Nanobody mutations at a helical surface of a Rap1a immunity protein

The target, a Rap1a immunity protein domain-containing protein from Mesorhizobium: MKSFLISLLISTSFATGVHADTDMGRIKFTVAMLADVPILGDTCSVPAEKKAAASAMLYGIIEVHPDFAYIIDEVQAERLARPLTQKQETTYCPVLIRFLDSVLH

The starting binder, a 119-residue nanobody: QVQLVESGGGLVQAGGTLKLSCAASGSTSFIFVMAWYRQAPGKQRELVASIFLPFLKYYADSVKGRFTISKDNAENTLYLRMNSLKPEDTAVYYCKAVQFEGGRTKSYWGQGTQVTVSS

A model of the two together, with the target as the first chain:
């Protein structure tokens, strides 16, 4: 749990290192990043069209993989328990935007 | 409205190969997930493989290494190549698409194509 969210804060190498035998890890990471959009999308100035597309992708993944819905709850609980500081948001928001550009192109 | 039409099913001997197709037509913009499911007689429909556009793929453990999902965006067609087929793969195979349109997510199913694997 905690290392998963730390990976979200740090992970340009995580995003670029994904291989076929880690597709499950890539899917779970994708769900976690998409689940952050309703929490931090406005803070990170994510355009409304990309917020809508991210929501559609998240719901589409969960409809096919309902067993991953717990990740949404974990992200929400983590952000509630340990909200990002403004400095952490400044570091994280470019990562979220770059991720969204990569998966929603 | 999205229409999905599966084809490519049939009778094949164990160890054989089939390639299923699912042609998508209609208002197909913003389809973000496509998947293959199957339903054997007396069993619940189960996920076989999925593709999250543009590139992430998932396979059920029972088919991993034998089945390959892919999509041709120019022809708007989803494929399932099935190698090393077993009698246990006998089922009706269904295509599913998940679309975001008008602020809502909507799912569509094809009518299915029968795959029968003989011993």
């Amino acid at each position: 749990m905690k290392s998963f969210l730390i990976s979200l804060l740090i992970s340009t190498s995580f995003a670029t290192g994904v291989h076929a035998d880690t597709d499950m890890g890539r899917i779970k990471f994708t769900v976690a990043m998409l689940a952050d959009v309703p929490i931090l999308g406005d803070t990170c100035s994510v355009p409304a069209e990309k917020k809508a597309a991210a929501s559609a992708m998240l719901y589409g993944i969960i409809e096919v993989h309902p067993d991953f819905a717990y990740i949404i709850d974990e992200v929400q609980a983590e952000r509630l328990a340990r909200p990002l500081t403004q400095k952490q948001e400044t570091t994280y928001c470019p990562v979220l935007i770059r991720f969204l550009d990569s998966v929603l192109h | 409205q999205v229409q999905l039409v599966e084809s490519g099913g049939g009778l094949v001997q164990a160890g054989g190969t089939l390639k299923l197709s699912c042609a998508a037509s209609g208002s197909t913009s913003f389809i973000f997930v496509m998947a293959w499911y199957r339903q054997a007689p007396g069993k619940q429909r189960e996920l076989v493989a999925s593709i999250f556009l543009p590139f992430l793929k998932y396979y059920a453990d029972s088919v991993k290494g034998r089945f390959t999902i892919s999509k041709d965006n120019a022809e708007n067609t989803l494929y399932l190549r099935m190698n090393s087929l077993k009698p246990e793969d006998t089922a009706v195979y269904y295509c599913k698409a998940v679309q975001f349109e008008g602020g809502r997510t909507k799912s569509y199913w094809g009518q299915g194509t029968q795959v029968t694997v003989s011993s």

The site was mostly helical, running over target residues Asp23 to Thr30, Ala52 to Asp67 and Val103 to His105. Nanobody residues are numbered sequentially, not by an antibody scheme, and any residue not labelled as the target's belongs to the binder.

Initially, Phe32 and Val33 in CDR1 rested on target Met57 and Val64. In CDR2, Ser50 hydrogen-bonded to target His65, amid contacts from Phe52, Leu56, Tyr58 and framework Leu47. In CDR3, Val98 and Phe100 covered target Gly60 and Ala56, while Lys96 and Ser107 engaged target Glu63.

All structures and effects came from comparing computed models, and none was measured. Each candidate was built on and judged against the template, the best design up to that point.

The mutation p.Leu56Trp was predicted to be neutral. Leucine had leaned on target Arg26, and the larger ring also reached target Asp23 and Ile27. This CDR2 position apparently had room for bulk without rewarding it, and leucine stayed.

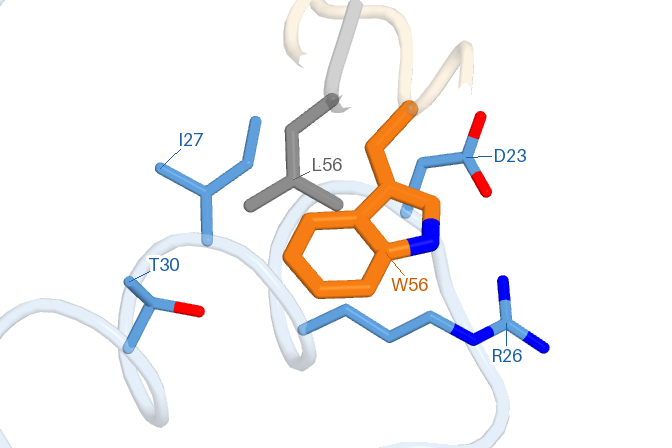
p.Leu56Trp beside target Asp23, Arg26 and Ile27, with the old side chain gray, the new one orange and target residues blue. In every panel, a dashed line is a polar contact in that particular model; the text goes by what most predictions agree on, which may be fewer bonds.

With p.Val98Ala, the nanobody was predicted to bind more weakly. Valine had covered target Gly60, and the candidate could not be placed reliably. Glycine leaves a hollow on a helix, which alanine may have been too short to fill.

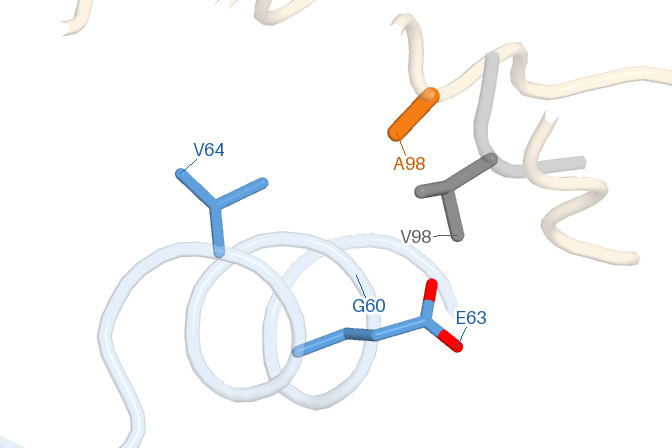
p.Val98Ala near target Gly60, Glu63 and Val64.

The mutation p.Leu56Arg was expected to hurt. Arginine touched target Arg26 and Ile27 but put two positive charges together, and Val98 lost target Gly60. Since tryptophan had been tolerated, repulsion seemed a likelier cause than size.

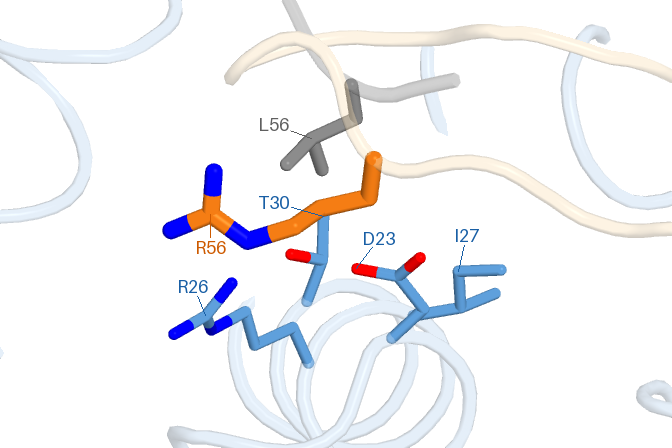
p.Leu56Arg beside target Arg26 and Ile27.

The pair p.Ser50Arg + p.Ser107Asp was predicted to weaken binding. Both serines had made hydrogen bonds, to target His65 and Glu63 respectively, and the new pose was uncertain. Arginine may have crowded the histidine, or aspartate repelled the glutamate, but the effects could not be separated.

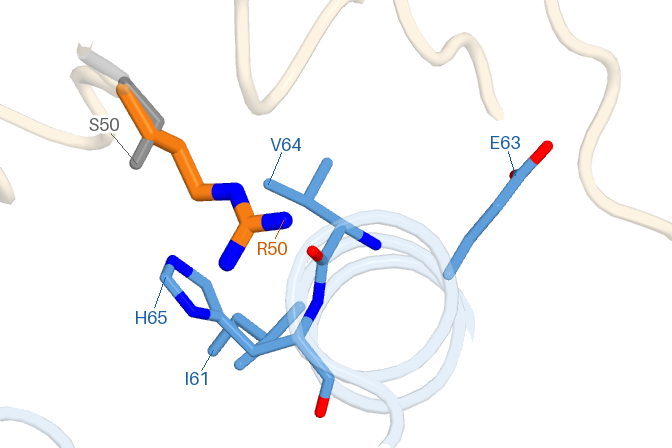
p.Ser50Arg laid onto the template's pose, near target Val64 and His65.

For p.Phe32Lys + p.Val98Arg, the prediction was much weaker binding. Two hydrophobic residues that had sat on target Met57 and Gly60 became long cations, and no dependable pose emerged. Burying charge on this nonpolar surface was probably costly, whichever mutation mattered more.

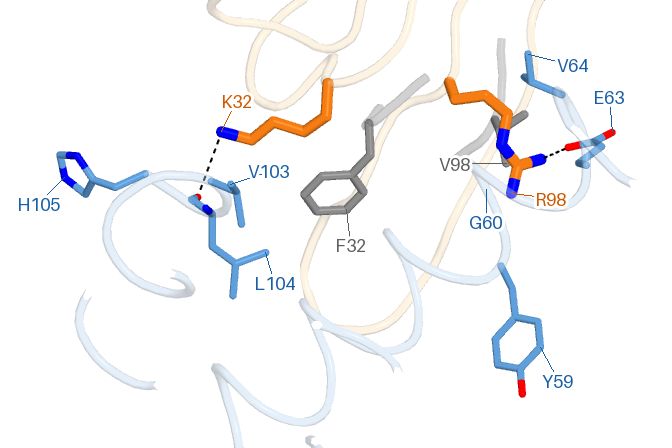
p.Phe32Lys + p.Val98Arg with target Gly60, Glu63, Val64 and Leu104.

Alone, p.Val33Asp was predicted to be strongly deleterious. Valine had lain against target Val64, and the model could not settle the candidate's position. A carboxylate there would presumably give up water without finding a polar partner.

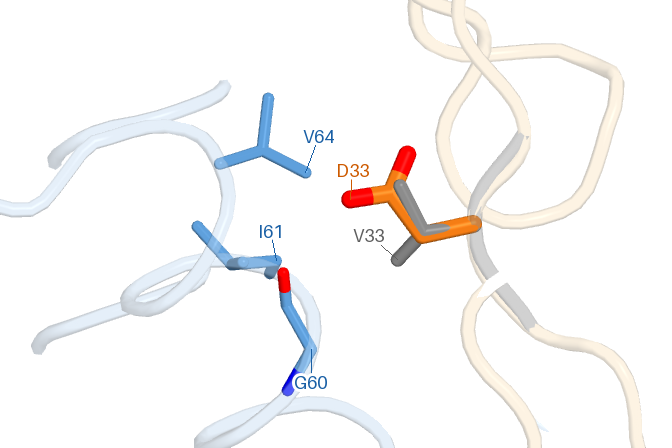
p.Val33Asp laid onto the template's pose, near target Gly60, Ile61 and Val64.

The mutation p.Ser50Glu was expected to hurt badly. Serine had bonded to target His65, whereas glutamate gave no trustworthy pose. Glutamate can pair with histidine, but it was probably too long, or its charge too buried, here.

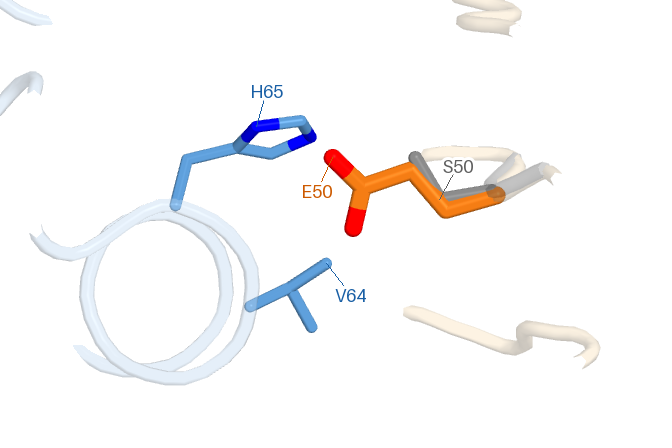
p.Ser50Glu laid onto the template's pose, near target Val64 and His65.

The candidate carrying p.Lys57Thr was predicted to bind more tightly and became the template. Both side chains only grazed target Asp23 and Ile27, so local contacts did not explain the gain. Elsewhere, Phe30, Phe32 and Val33 picked up target Ala56, Ala53 and Ile61 respectively, suggesting that this CDR2 change let CDR1 seat better.

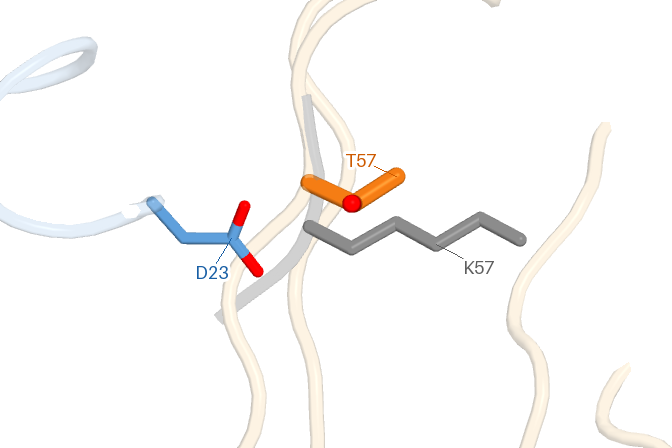
p.Lys57Thr near target Asp23.

Together, p.Phe30Asn + p.Val98Glu were predicted to be deleterious. Asparagine gave up the ring's hold on target Ala52 and Ala56. Glutamate touched target Val64 instead of Gly60 and brought its charge close to target Glu63. The binder shifted, and Phe32 and Val33 lost contacts while Phe100 and Thr105 gained some. Lost packing and repulsion were both plausible causes.

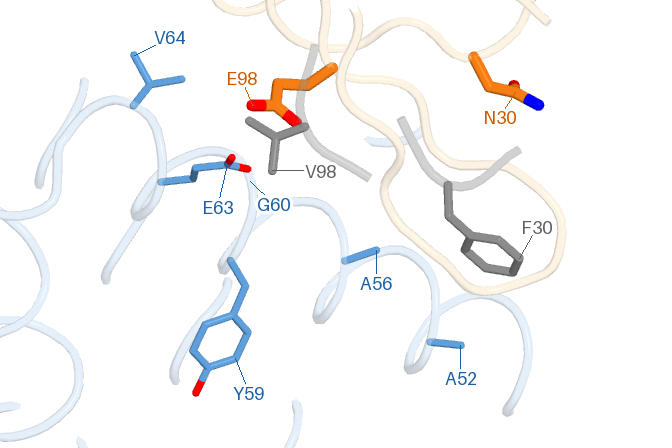
p.Phe30Asn + p.Val98Glu with target Ala52, Ala56, Gly60 and Glu63.

Binding was predicted to weaken with p.Ser50Leu + p.Phe55Asp. Leucine traded the hydrogen bond to target His65 for contact with target Val64, and Phe52 also left the histidine. Asp55, replacing a ring with no stable contact, formed a salt bridge and a backbone hydrogen bond with target Arg26. Those gains may have been outweighed by the losses at the histidine.

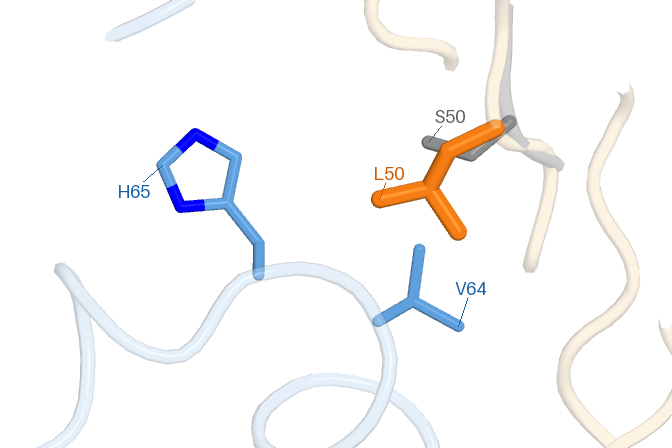
p.Ser50Leu near target Val64 and His65.

The combination p.Ser50Lys + p.Leu53Phe was predicted to weaken binding severely. Ser50 had bonded to target His65 and Leu53 had nestled against target Met57 and Val103, but the candidate's placement was unreliable. A long, charged residue at 50 again seemed a poor fit, though the added ring could have contributed.

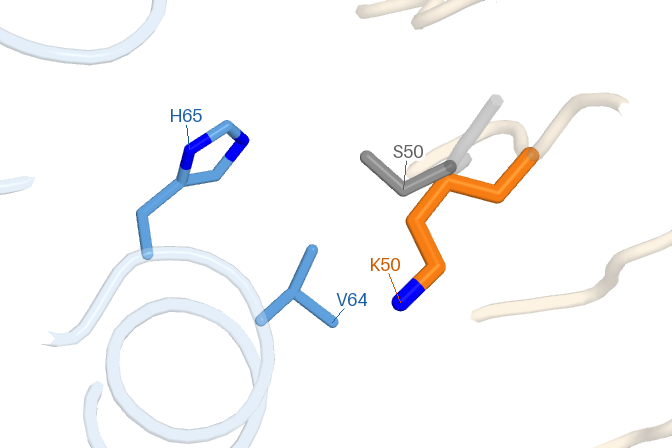
p.Ser50Lys near target Val64 and His65.

The mutation p.Phe100Leu was predicted to strengthen binding, and it entered the template. Phenylalanine had lain across target Ser55, Ala56 and Tyr59, whereas leucine only brushed target Ala53, Ala56, Met57 and Leu104. The binder moved, Phe32 left both target alanines, and Phe30 swapped target Ala56 for Met57, Leu104 and His105. The smaller CDR3 side chain probably helped by permitting this rearrangement.

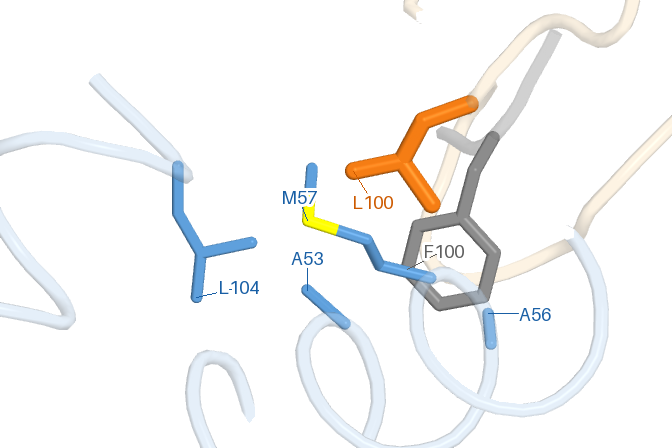
p.Phe100Leu near target Ala53, Ala56, Met57 and Leu104, with the old binder laid onto the new pose.

Next, p.Lys96Met was expected to hurt. Methionine touched target Glu63 and Val64 but could not reproduce lysine's salt bridge to the glutamate. Phe30, Val98 and Thr105 each lost a contact too, suggesting that the charge pair steadied the wider interface.

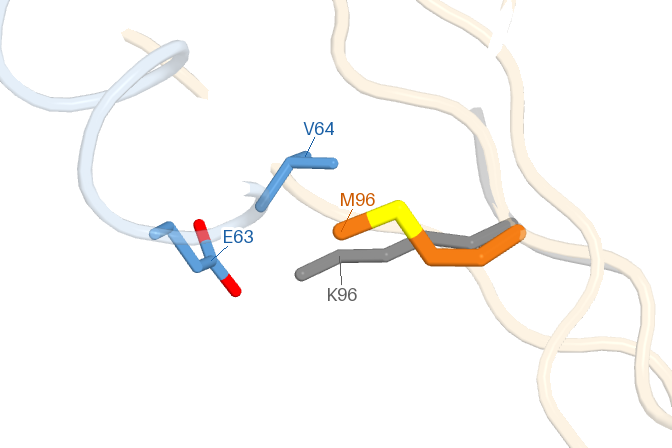
p.Lys96Met beside target Glu63 and Val64.

With p.Phe32His, the candidate was predicted to bind far more weakly. Phenylalanine had spanned target Met57, Gly60 and Ile61, while histidine reached only target Ala56. The pose changed and, despite gains elsewhere, Phe30 lost target Met57, Leu104 and His105. This patch seemed to need a hydrophobic side chain, for which a polar ring was no substitute.

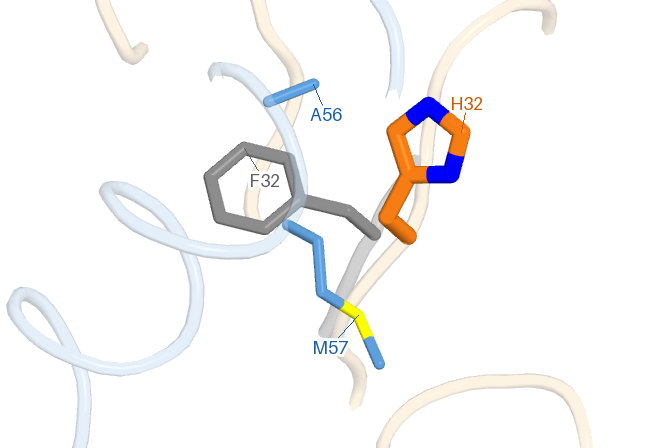
p.Phe32His near target Ala56 and Met57, with the old binder laid onto the new pose.

The mutation p.Ser107Gln was predicted to be deleterious. Glutamine still touched target Glu63 but lacked serine's hydrogen bond, and Val98 slipped off target Gly60. A short hydroxyl apparently suited the spacing better.

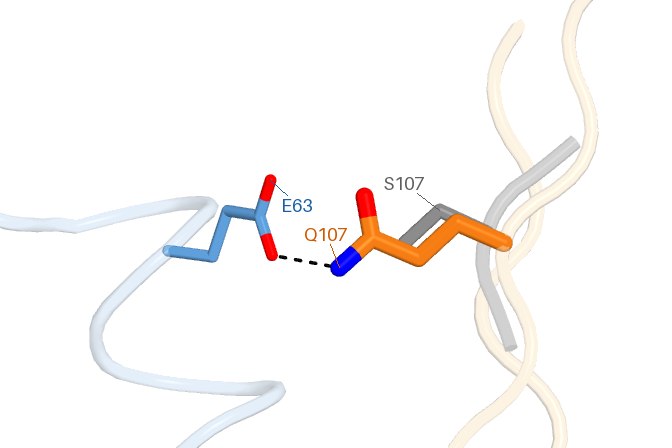
p.Ser107Gln beside target Glu63.

The pair p.Phe52Met + p.Thr105Ser was predicted to be beneficial and was carried forward. Methionine kept the ring's contacts with target Ile27 and Ile61 and added target Thr30. In CDR3, serine preserved threonine's hydrogen bond to the backbone of target Ala56 but no longer touched target Gly60. A flexible methionine may have fitted between the helices better, though neither mutation was tested alone.

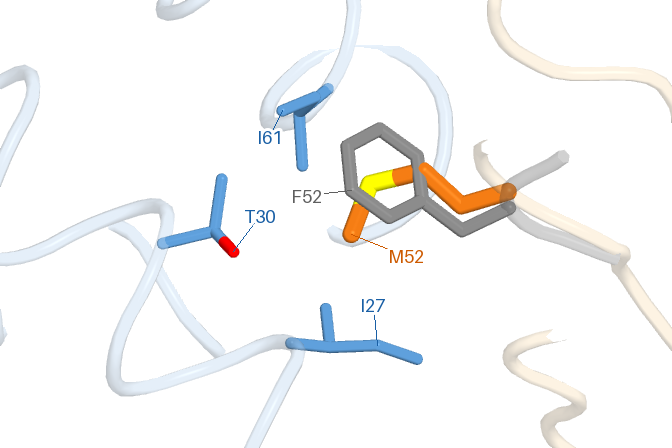
p.Phe52Met among target Ile27, Thr30 and Ile61.

Predicted binding was essentially unchanged by p.Ser50Asn, so serine remained. Asparagine kept the hydrogen bond to target His65, and Leu53 gained target Val103. Set beside the other variants here, this suggested a need for a compact, uncharged hydrogen-bonding group.

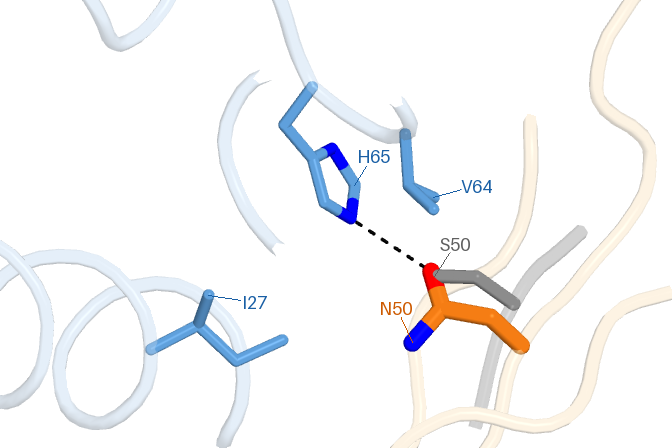
p.Ser50Asn near target Ile27, Val64 and His65.

The mutation p.Gly103Ser was predicted to be neutral and was not kept. This CDR3 glycine had skimmed target Ala52, Ala53 and Ala56, and serine settled against target Ala52. So small a contact probably added little.

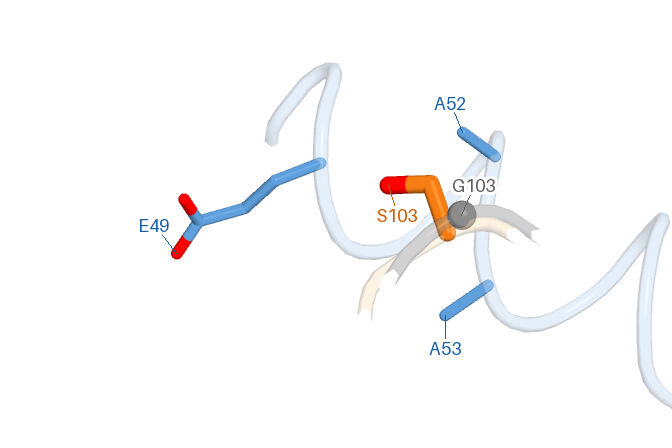
p.Gly103Ser near target Glu49, Ala52 and Ala53.

The mutation p.Pro54Leu was expected neither to help nor to hurt, and the template stood. Neither CDR2 side chain held a lasting contact with the target. Nearby, Leu53 gained target Met57 and Val103 while Leu56 lost target Asp23, changes that may have offset each other.

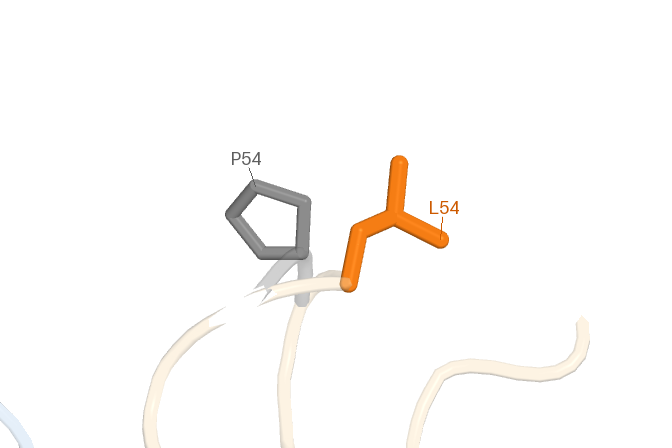
p.Pro54Leu, with no target residue close enough to be drawn.

The best design overall carried p.Phe52Met + p.Lys57Thr + p.Phe100Leu + p.Thr105Ser: QVQLVESGGGLVQAGGTLKLSCAASGSTSFIFVMAWYRQAPGKQRELVASIMLPFLTYYADSVKGRFTISKDNAENTLYLRMNSLKPEDTAVYYCKAVQLEGGRSKSYWGQGTQVTVSS

It was predicted to bind far more tightly than the starting nanobody, with a confidently modelled interface. In that model, Thr57 hydrogen-bonded to target Asp23, Leu100 rested on target Ala53 and Ala56, and Phe30 lay against target His105.

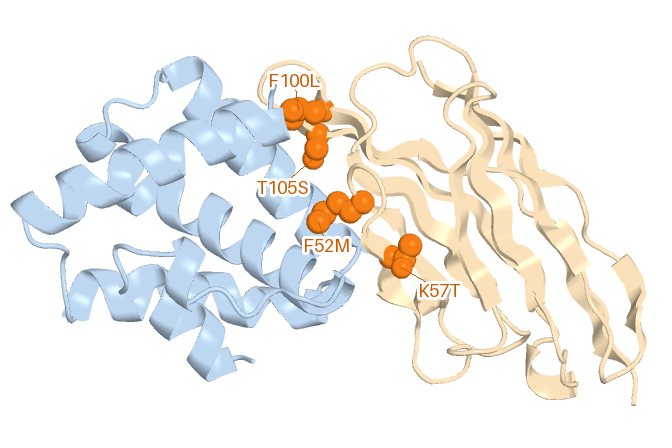
The final complex, with the target pale blue, the binder pale orange and the side chains that differ from the start as orange spheres.

The predictions favored a hydrophobic center, with Phe32 over target Met57, Gly60 and Ile61, Val33 on target Val64, and Val98 on target Gly60. Around it, they favored leucine at 100, threonine at 57, methionine at 52 together with serine at 105, and an uncharged leucine or tryptophan at 56. The preferred polar anchors were serine or asparagine at 50 for target His65, and Lys96 with Ser107 for target Glu63. They disfavored charged or polar residues in the center, shrinking Val98, long or nonpolar residues at 50, removing either bond to target Glu63, and placing like charges beside target Arg26 or Glu63.